User: The target is ArsD, from the arsenical resistance operon of Escherichia coli.

Target sequence: MKMLTVFDPAMCCSTGVCGSDVDQVLVNFSADVQWLKGRGVQIERYNLAHEPMSFVENEKAKAFLEASGAEGLPLLLLDGETVMAGRYPKRAELARWFGIPLEKVGLASTSCCGGKTSCC

Starting antibody Fv: VH: EVQLVQSGAEVKKPGASVKVSCKASGYTFTSYAMHWVRQAPGQGLEWIGYISPGNGETTYRRKFQGRVTMTADTSTSTVYMELSSLRSEDTAVYYCARDRSKRIYYNGFAYWGQGTLVTVSS VL: DVQVTQSPSSLSASVGDRVTITCRSSQSDKLLRRLLKISWYLHKPGKAPQLLIYETSKRASGVPDRFSGSGSGTDFTLTISSLQPEDFATYYCQQDGIVPFTFGQGTKVEIK

Predicted starting complex, target first:
């Protein structure tokens, strides 16, 4: 099973909920991480302010910070190889990296009035 | 506009616990971390830790780990800091302080509560 | 833990003087030094601390331009270009790039 390592920028919380403009990308990514963990995927996340030594001790992360600075984060490694920097992946990208078929969300729309989302 | 109002002074005996409250107003409570800082008599400022009220995540300085608990009540926009197993060296003014910016960067504390004096004496 | 050490511990100055306070970080790693951000606070007895400088060199809202911050690596300074009567206080630096967010021991600026 492939392992994903995520080097996050300095954040006050892992879900991104600690800002006045909730960072939907971080909320979505945190949900996608839980989705992958539910499927047995190994995922490690390191926060730059809390676990700075994890950045220094990883040669890819160290070199990345030296070259790009903290502003270049996040950095994502799949089995130790760089797969993304500067943004978080969408669920579809994660599914491809791990060879997971995207479930058909088939009729993700129940009837418009049957769900609390957007259709009513 | 932004206001942080803390509970009143406390006098405690060694071994007791104290719970200090910090009621926030004038901003979206769940959007900013709330830090706690203390100052013992004749000493400098000492950072204790913070809570992220949006999800309840906490971070404590190692010397307080195991004695400090921070909680948030989003219905009243109030953060609490409880310090247990009190000693005389815990005598201090305790401040809550809000981070200047939200989300990603720790950028100094722009807003402070008025302070709560906690006195620990036998 | 990253310690920050202020110098001097106290100083005496007159209105109109230029005052410089130094904050030095214990962080020896070149990469981790770049993460350090220094905030500066003014603190008077009976009042809450007041943020003066954040991100090493940016003035907080409402702070007069006589206050400036600078520095990099391990050495940071707060400068008051022309001391005013209201500036007699204790000043603290704080690093807030790496948890725990430690404060310096303080510098008391007293009237001469």
């Amino acid at each position: 099973m492939k392992m994903l390592t995520v080097f996050d920028p300095a954040m006050c919380c892992s879900t991104g909920v600690c800002g006045s403009d909730v960072d939907q990308v971080l909320v979505n990514f945190s949900a996608d991480v839980q989705w992958l963990k539910g499927r047995g995927v190994q995922i490690e996340r390191y926060n730059l302010a809390h676990e700075p030594m994890s950045f220094v001790e990883n040669e890819k992360a160290k070199a990345f910070l030296e070259a790009s600075g903290a502003e270049g984060l996040p950095l994502l490694l799949l089995d130790g190889e760089t797969v993304m920097a500067g943004r978080y992946p969408k669920r579809a990208e994660l599914a491809r990296w791990f060879g997971i078929p995207l479930e058909k969300v088939g009729l993700a729309s129940t009837s418009c009035c049957g769900g609390k989302t957007s259709c009513c | 506009e932004v206001q942080l109002v803390q509970s009143g002074a406390e006098v405690k005996k060694p071994g007791a616990s104290v719970k200090v409250s910090c009621k926030a107003s004038g901003y979206t409570f769940t959007s900013y971390a709330m830090h706690w800082v203390r100052q013992a008599p004749g000493q400098g400022l000492e950072w204790i830790g913070y809570i992220s009220p949006g999800n309840g995540e906490t971070t404590y300085r190692r010397k307080f780990q195991g004695r400090v608990t921070m909680t948030a009540d989003t219905s009243t926009s109030t953060v609490y800091m409880e310090l247990s197993s009190l000693r005389s060296e815990d005598t201090a003014v305790y401040y809550c302080a809000r981070d200047r910016s939200k989300r990603i960067y720790y950028n100094g504390f722009a807003y402070w509560g008025q302070g709560t004096l906690v006195t620990v004496s036998s | 833990d990253v310690q920050v050490t202020q110098s001097p511990s106290s100083l005496s100055a007159s209105v109109g003087d230029r005052v410089t306070i130094t904050c030095r970080s214990s962080q020896s790693d070149k990469l981790l030094r770049r993460l350090l951000k220094i905030s500066w606070y003014l603190h008077k007895p009976g009042k809450a601390p007041q943020l003066l400088i954040y991100e090493t060199s940016k003035r907080a809202s409402g702070v007069p331009d006589r206050f400036s911050g600078s520095g990099s690596g391990t050495d940071f300074t707060l400068t008051i270009s022309s001391l005013q009567p209201e500036d007699f206080a204790t000043y603290y630096c704080q690093q807030d790039g790496i948890v725990p967010f430690t404060f310096g021991q303080g510098t008391k600026v007293e009237i001469k």

Where is the site?

Advisor: The heavy chain meets a cysteine-rich stretch, P9 to D23, while the light chain covers a loop and helical surface from L48 to E66. All structures and binding outcomes here are computational estimates, and none has been measured. Binder residues carry H: or L:, target residues have no prefix, and numbering is sequential along each chain. Each variant is compared with the parent, the best design so far.

User: In CDR-L1, L:R34 hydrogen-bonds to the L65 and E66 backbone. What's the predicted effect of L:R34T?

Advisor: Neutral, so the parent stays. Threonine makes no lasting contact, suggesting those bonds are dispensable.

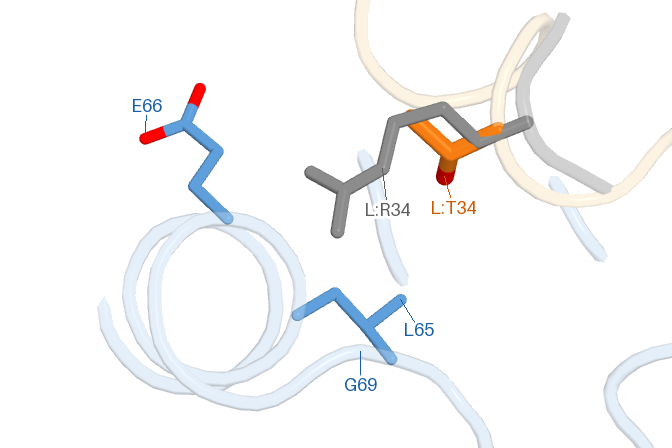
L:R34T beside L65, E66 and G69, with the old side chain gray, the new one orange and target residues blue. Each close-up shows one of several predicted models, with close polar atoms joined by dashes; the discussion ignores those that don't recur across predictions.

User: In CDR-H1, H:T30 grazes V17 and C18. In CDR-H3, H:R103 salt-bridges D23 and H:I104 rests on P9. Would H:T30L, H:R103Q and H:I104W be worth keeping?

Advisor: No, predicted binding declines. Leucine reaches G19, and tryptophan M11 and L26, but glutamine trades the salt bridge for a bond to the D21 backbone. Losing the charge may hurt, though no swap is isolated.

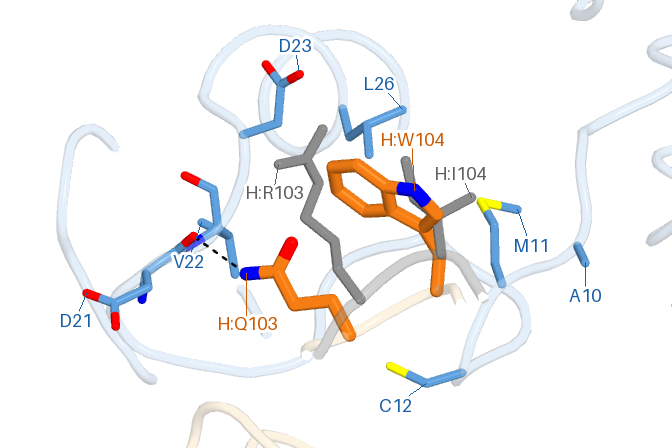
H:R103Q and H:I104W near M11, D21, D23 and L26.

User: H:Y32 brushes C18. Is H:Y32F an improvement over the parent?

Advisor: No, it's modelled as on par. Its new bond to C18 runs between backbones, which either ring could presumably support.

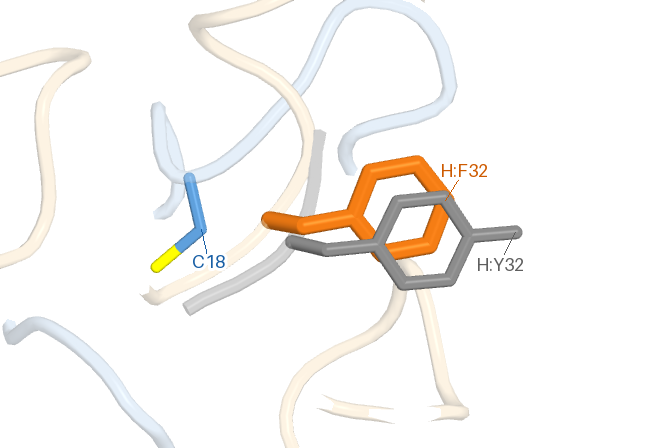
H:Y32F beside C18.

User: H:K102 salt-bridges D21. In CDR-L3, L:I98 skims A49 and P52, and L:V99 sits against A49 and H50. What's the effect of H:K102H, L:I98L and L:V99W?

Advisor: Strongly negative, as predicted, so the parent stands. No reliable pose emerges, leaving no contacts to explain it. Tryptophan might crowd valine's snug site, but any of the swaps could contribute.

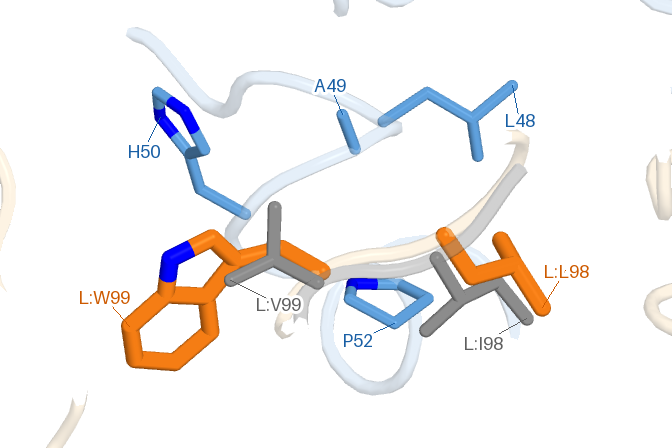
L:V99W and L:I98L near L48, A49, H50 and P52.

User: In CDR-H2, H:S52 hydrogen-bonds to the C12 backbone, while H:S101 in CDR-H3 has no stable contact. Are H:S52V and H:S101P worth keeping?

Advisor: Yes, predicted binding improves slightly, making this the parent. Valine lies against C12 and C13, whose fairly nonpolar side chains may suit it, and H:T59 meets H50. Proline holds no contact but could stiffen its loop, so the credit is unresolved.

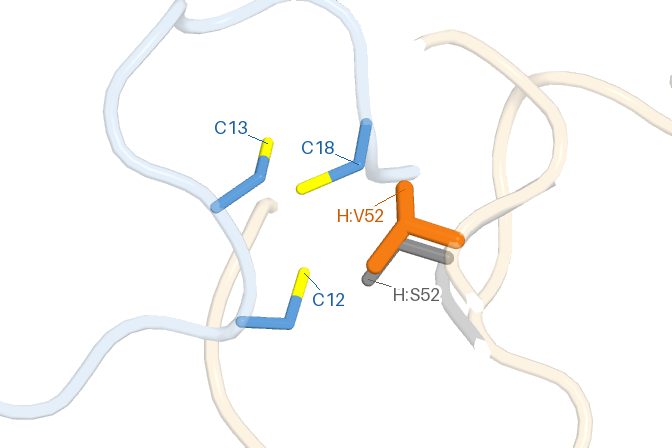
H:S52V beside C12, C13 and C18.

User: With H:V52 on those cysteines and L:V99 on A49 and H50, is H:V52Y plus L:V99M an improvement?

Advisor: No, it's a predicted step backward. Tyrosine shifts from C12 toward V17 and C18, and methionine loses the A49 packing while keeping the backbone bond. One or both sites may prefer a compact side chain.

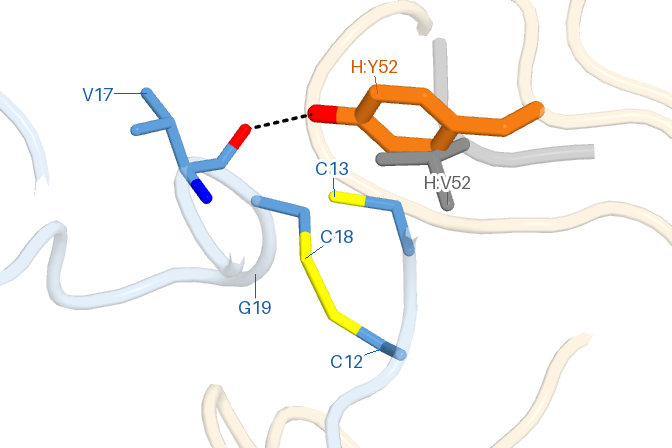
H:V52Y near C12, C13, V17 and C18.

User: H:S31 in CDR-H1 hydrogen-bonds to the G19 backbone. What does H:S31Q do to binding?

Advisor: The computed effect is neutral, and serine stays. Glutamine bonds to G19 and S20 through its backbone, so the longer side chain seems to add little.

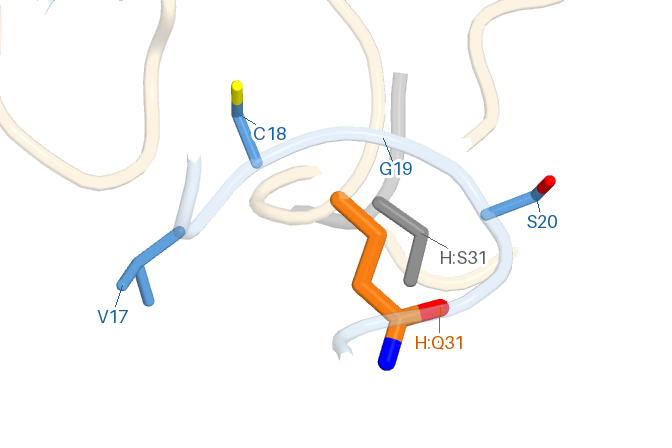
H:S31Q near C18, G19 and S20.

User: In this parent, H:I104 only grazes the cysteine-rich stretch and L26, L:R34 bonds to L65, and L:I98 contacts P52. Would H:I104L, L:R34N and L:I98V be worth adopting?

Advisor: Not especially; predicted binding barely changes. Leucine makes a backbone bond with M11, and valine retains P52. Asparagine lets go of L65, again suggesting that bond matters little.

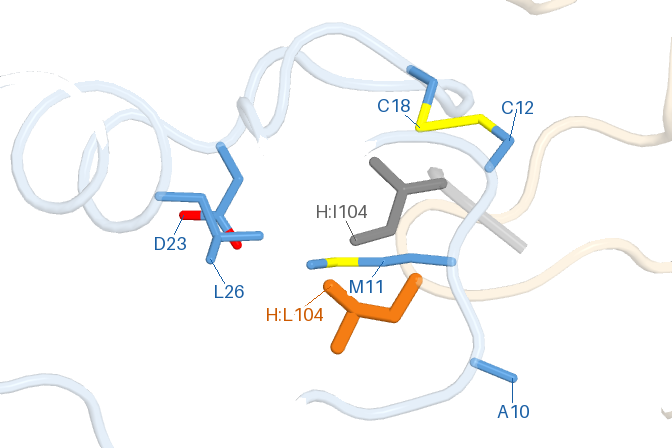
H:I104L near A10, M11, C12 and L26.

User: H:T30 and H:I104 both touch the target lightly, including at C18. Does H:T30Y with H:I104A beat the parent?

Advisor: No, the prediction is level. Tyrosine merely skims V17, and alanine forms backbone bonds with C12 and C18. Isoleucine's bulk appears unnecessary here.

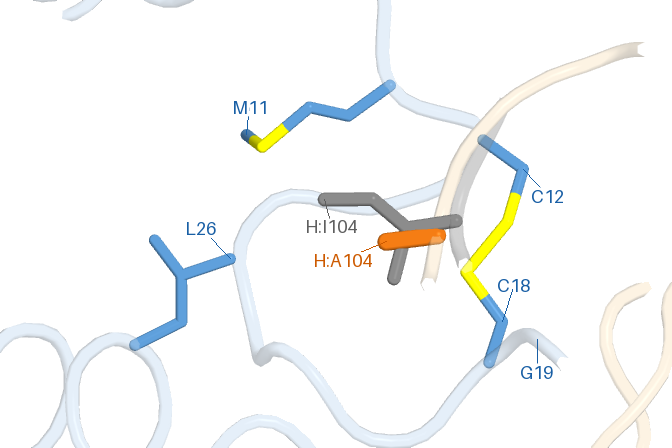
H:I104A near M11, C12 and C18.

User: H:S31 bonds to G19, and H:I104 brushes M11. What's the effect of H:S31F with H:I104V?

Advisor: Neutral in the prediction, so neither carries forward. Phenylalanine adds packing against D21 and V22, and valine against P9 and M11. These extra contacts don't explain the flat result.

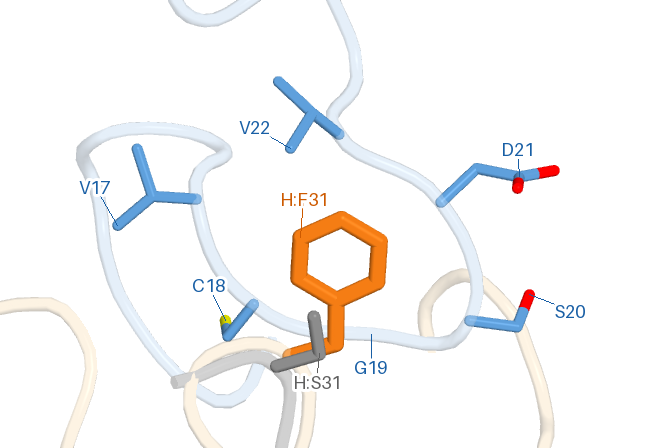
H:S31F near G19, D21 and V22.

User: H:Y105 in CDR-H3 leans on A10 and M11. Is H:Y105F worth keeping?

Advisor: Not especially; expected binding hardly moves. The ring now covers M11 and C12, suggesting the hydroxyl contributes little.

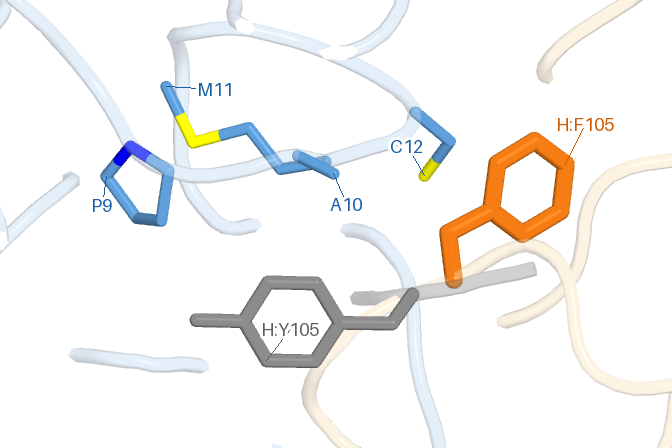
H:Y105F beside A10, M11 and C12.

User: Next to the loosely engaged H:I104 and H:Y105 on M11, H:Y106 contacts M11 and C12 and hydrogen-bonds to H50. Are H:I104Y, H:Y105L and H:Y106L together an improvement?

Advisor: No, they're computed to be on par. The leucines keep only A10 and C12, while the new tyrosine lies against P9, M11 and L26 and bonds to D23. Its gains may offset their losses.

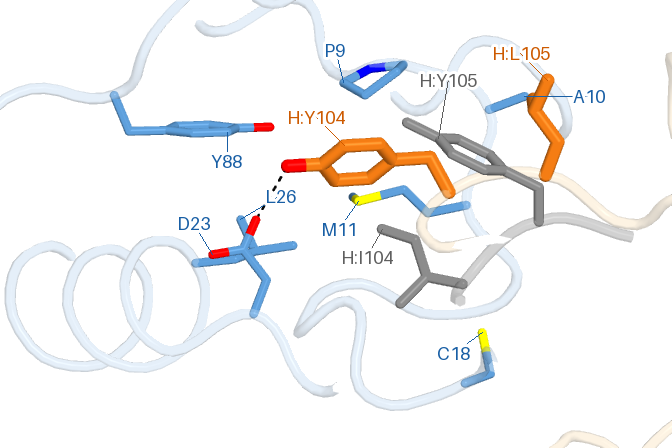
H:I104Y and H:Y105L near P9, A10, M11, D23 and L26.

User: L:I98 rests on P52. What's the predicted effect of L:I98F?

Advisor: Positive, and this variant becomes the parent. Phenylalanine keeps P52 and reaches L48, while L:R34 regains its bond to E66. The broad ring probably spans this hydrophobic patch better than a branched side chain.

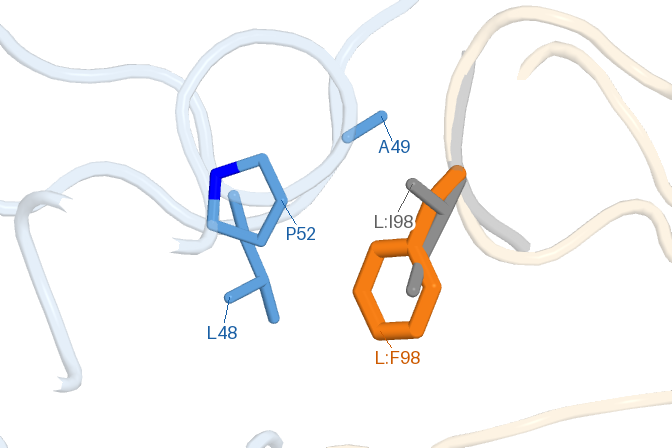
L:I98F beside L48, A49 and P52.

User: H:I104 now just brushes A10. Would H:I104Y alone be worth keeping?

Advisor: Not especially; modelled binding is about the same. Tyrosine contacts P9 and L26 and bonds to D23, but H:T59 leaves H50, perhaps cancelling any gain.

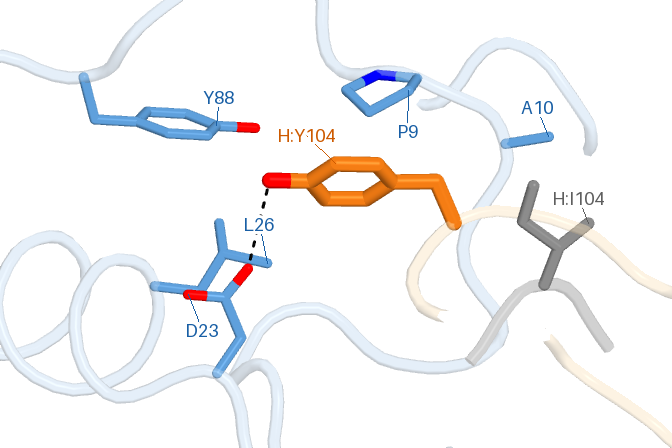
H:I104Y near P9, A10, D23 and L26.

User: H:S31 bonds to G19, H:E57 in CDR-H2 holds C13 and S14, and H:Y105 contacts M11. Do H:S31R, H:E57Q and H:Y105W improve on the parent?

Advisor: No, they're predicted to match it. Arginine spreads over C18, G19 and V22, glutamine loses the S14 bonds, and tryptophan turns to E71. Gains and losses may balance.

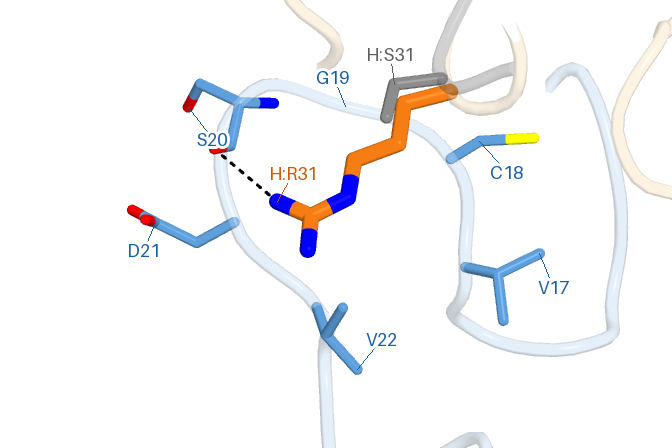
H:S31R near C18, G19, S20 and V22.

User: H:K102 grazes S20, H:I104 brushes A10, and L:G97 in CDR-L3 skims A49. What's the effect of H:K102G, H:I104Y and L:G97T?

Advisor: Positive by prediction, so all are kept. Tyrosine settles against P9 and A10, while glycine and threonine scarcely touch G19 and A49, respectively. Since H:I104Y alone is neutral, the gain likely needs at least one other swap. The contacts don't show why, though glycine's flexibility or threonine's branching could reshape a loop.

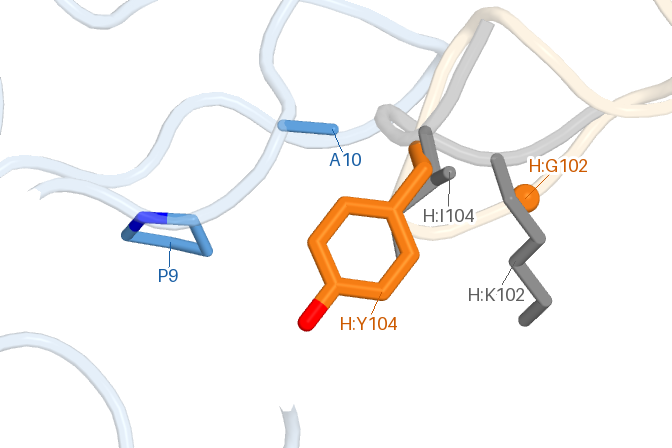
H:I104Y and H:K102G with P9 and A10.

User: Which design ranks highest overall?

Advisor: This last variant, whose interface is confidently modelled and whose predicted binding is far better than the start's. It carries H:S52V, H:S101P, H:K102G, H:I104Y, L:G97T and L:I98F.

Its sequence: VH: EVQLVQSGAEVKKPGASVKVSCKASGYTFTSYAMHWVRQAPGQGLEWIGYIVPGNGETTYRRKFQGRVTMTADTSTSTVYMELSSLRSEDTAVYYCARDRPGRYYYNGFAYWGQGTLVTVSS VL: DVQVTQSPSSLSASVGDRVTITCRSSQSDKLLRRLLKISWYLHKPGKAPQLLIYETSKRASGVPDRFSGSGSGTDFTLTISSLQPEDFATYYCQQDTFVPFTFGQGTKVEIK

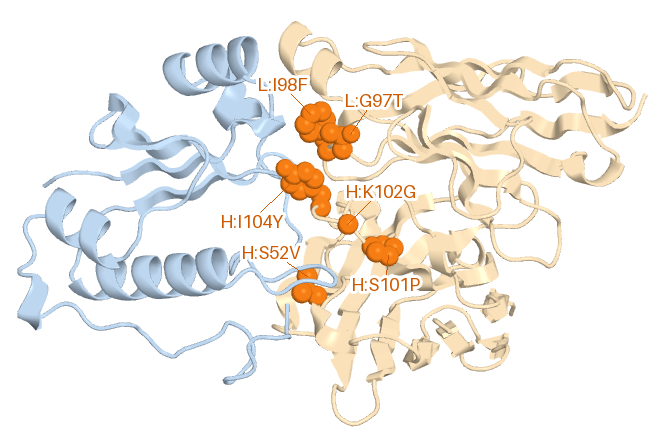
The final complex, with the target pale blue, the binder pale orange and side chains that differ from the start as orange spheres.

User: What does this target want from a binder?

Advisor: On the light chain, the predictions favor an aromatic ring at L:98 beside P52, the only gain traced to a single swap. Nonpolar L:L31, L:L32 and L:L35 cover the surface around L65, V56 and L48, and compact L:V99 bonds to the A49 backbone.

On the heavy chain, they favor small, nonpolar H:V52 against C13, accompanied by H:P101. Tyrosines at H:104 to H:106 line P9 through C12, although other side chains are tolerated, and H:Y104 features in a gain only alongside H:G102 and L:T97. H:Y50 and H:Y106 supply hydrogen bonds to H50, and H:E57 to S14.

They argue against bulk at H:52 or L:99 and against removing the H:R103 charge, though each warning rests on combined swaps. Extra contacts from CDR-H1 bring no predicted benefit.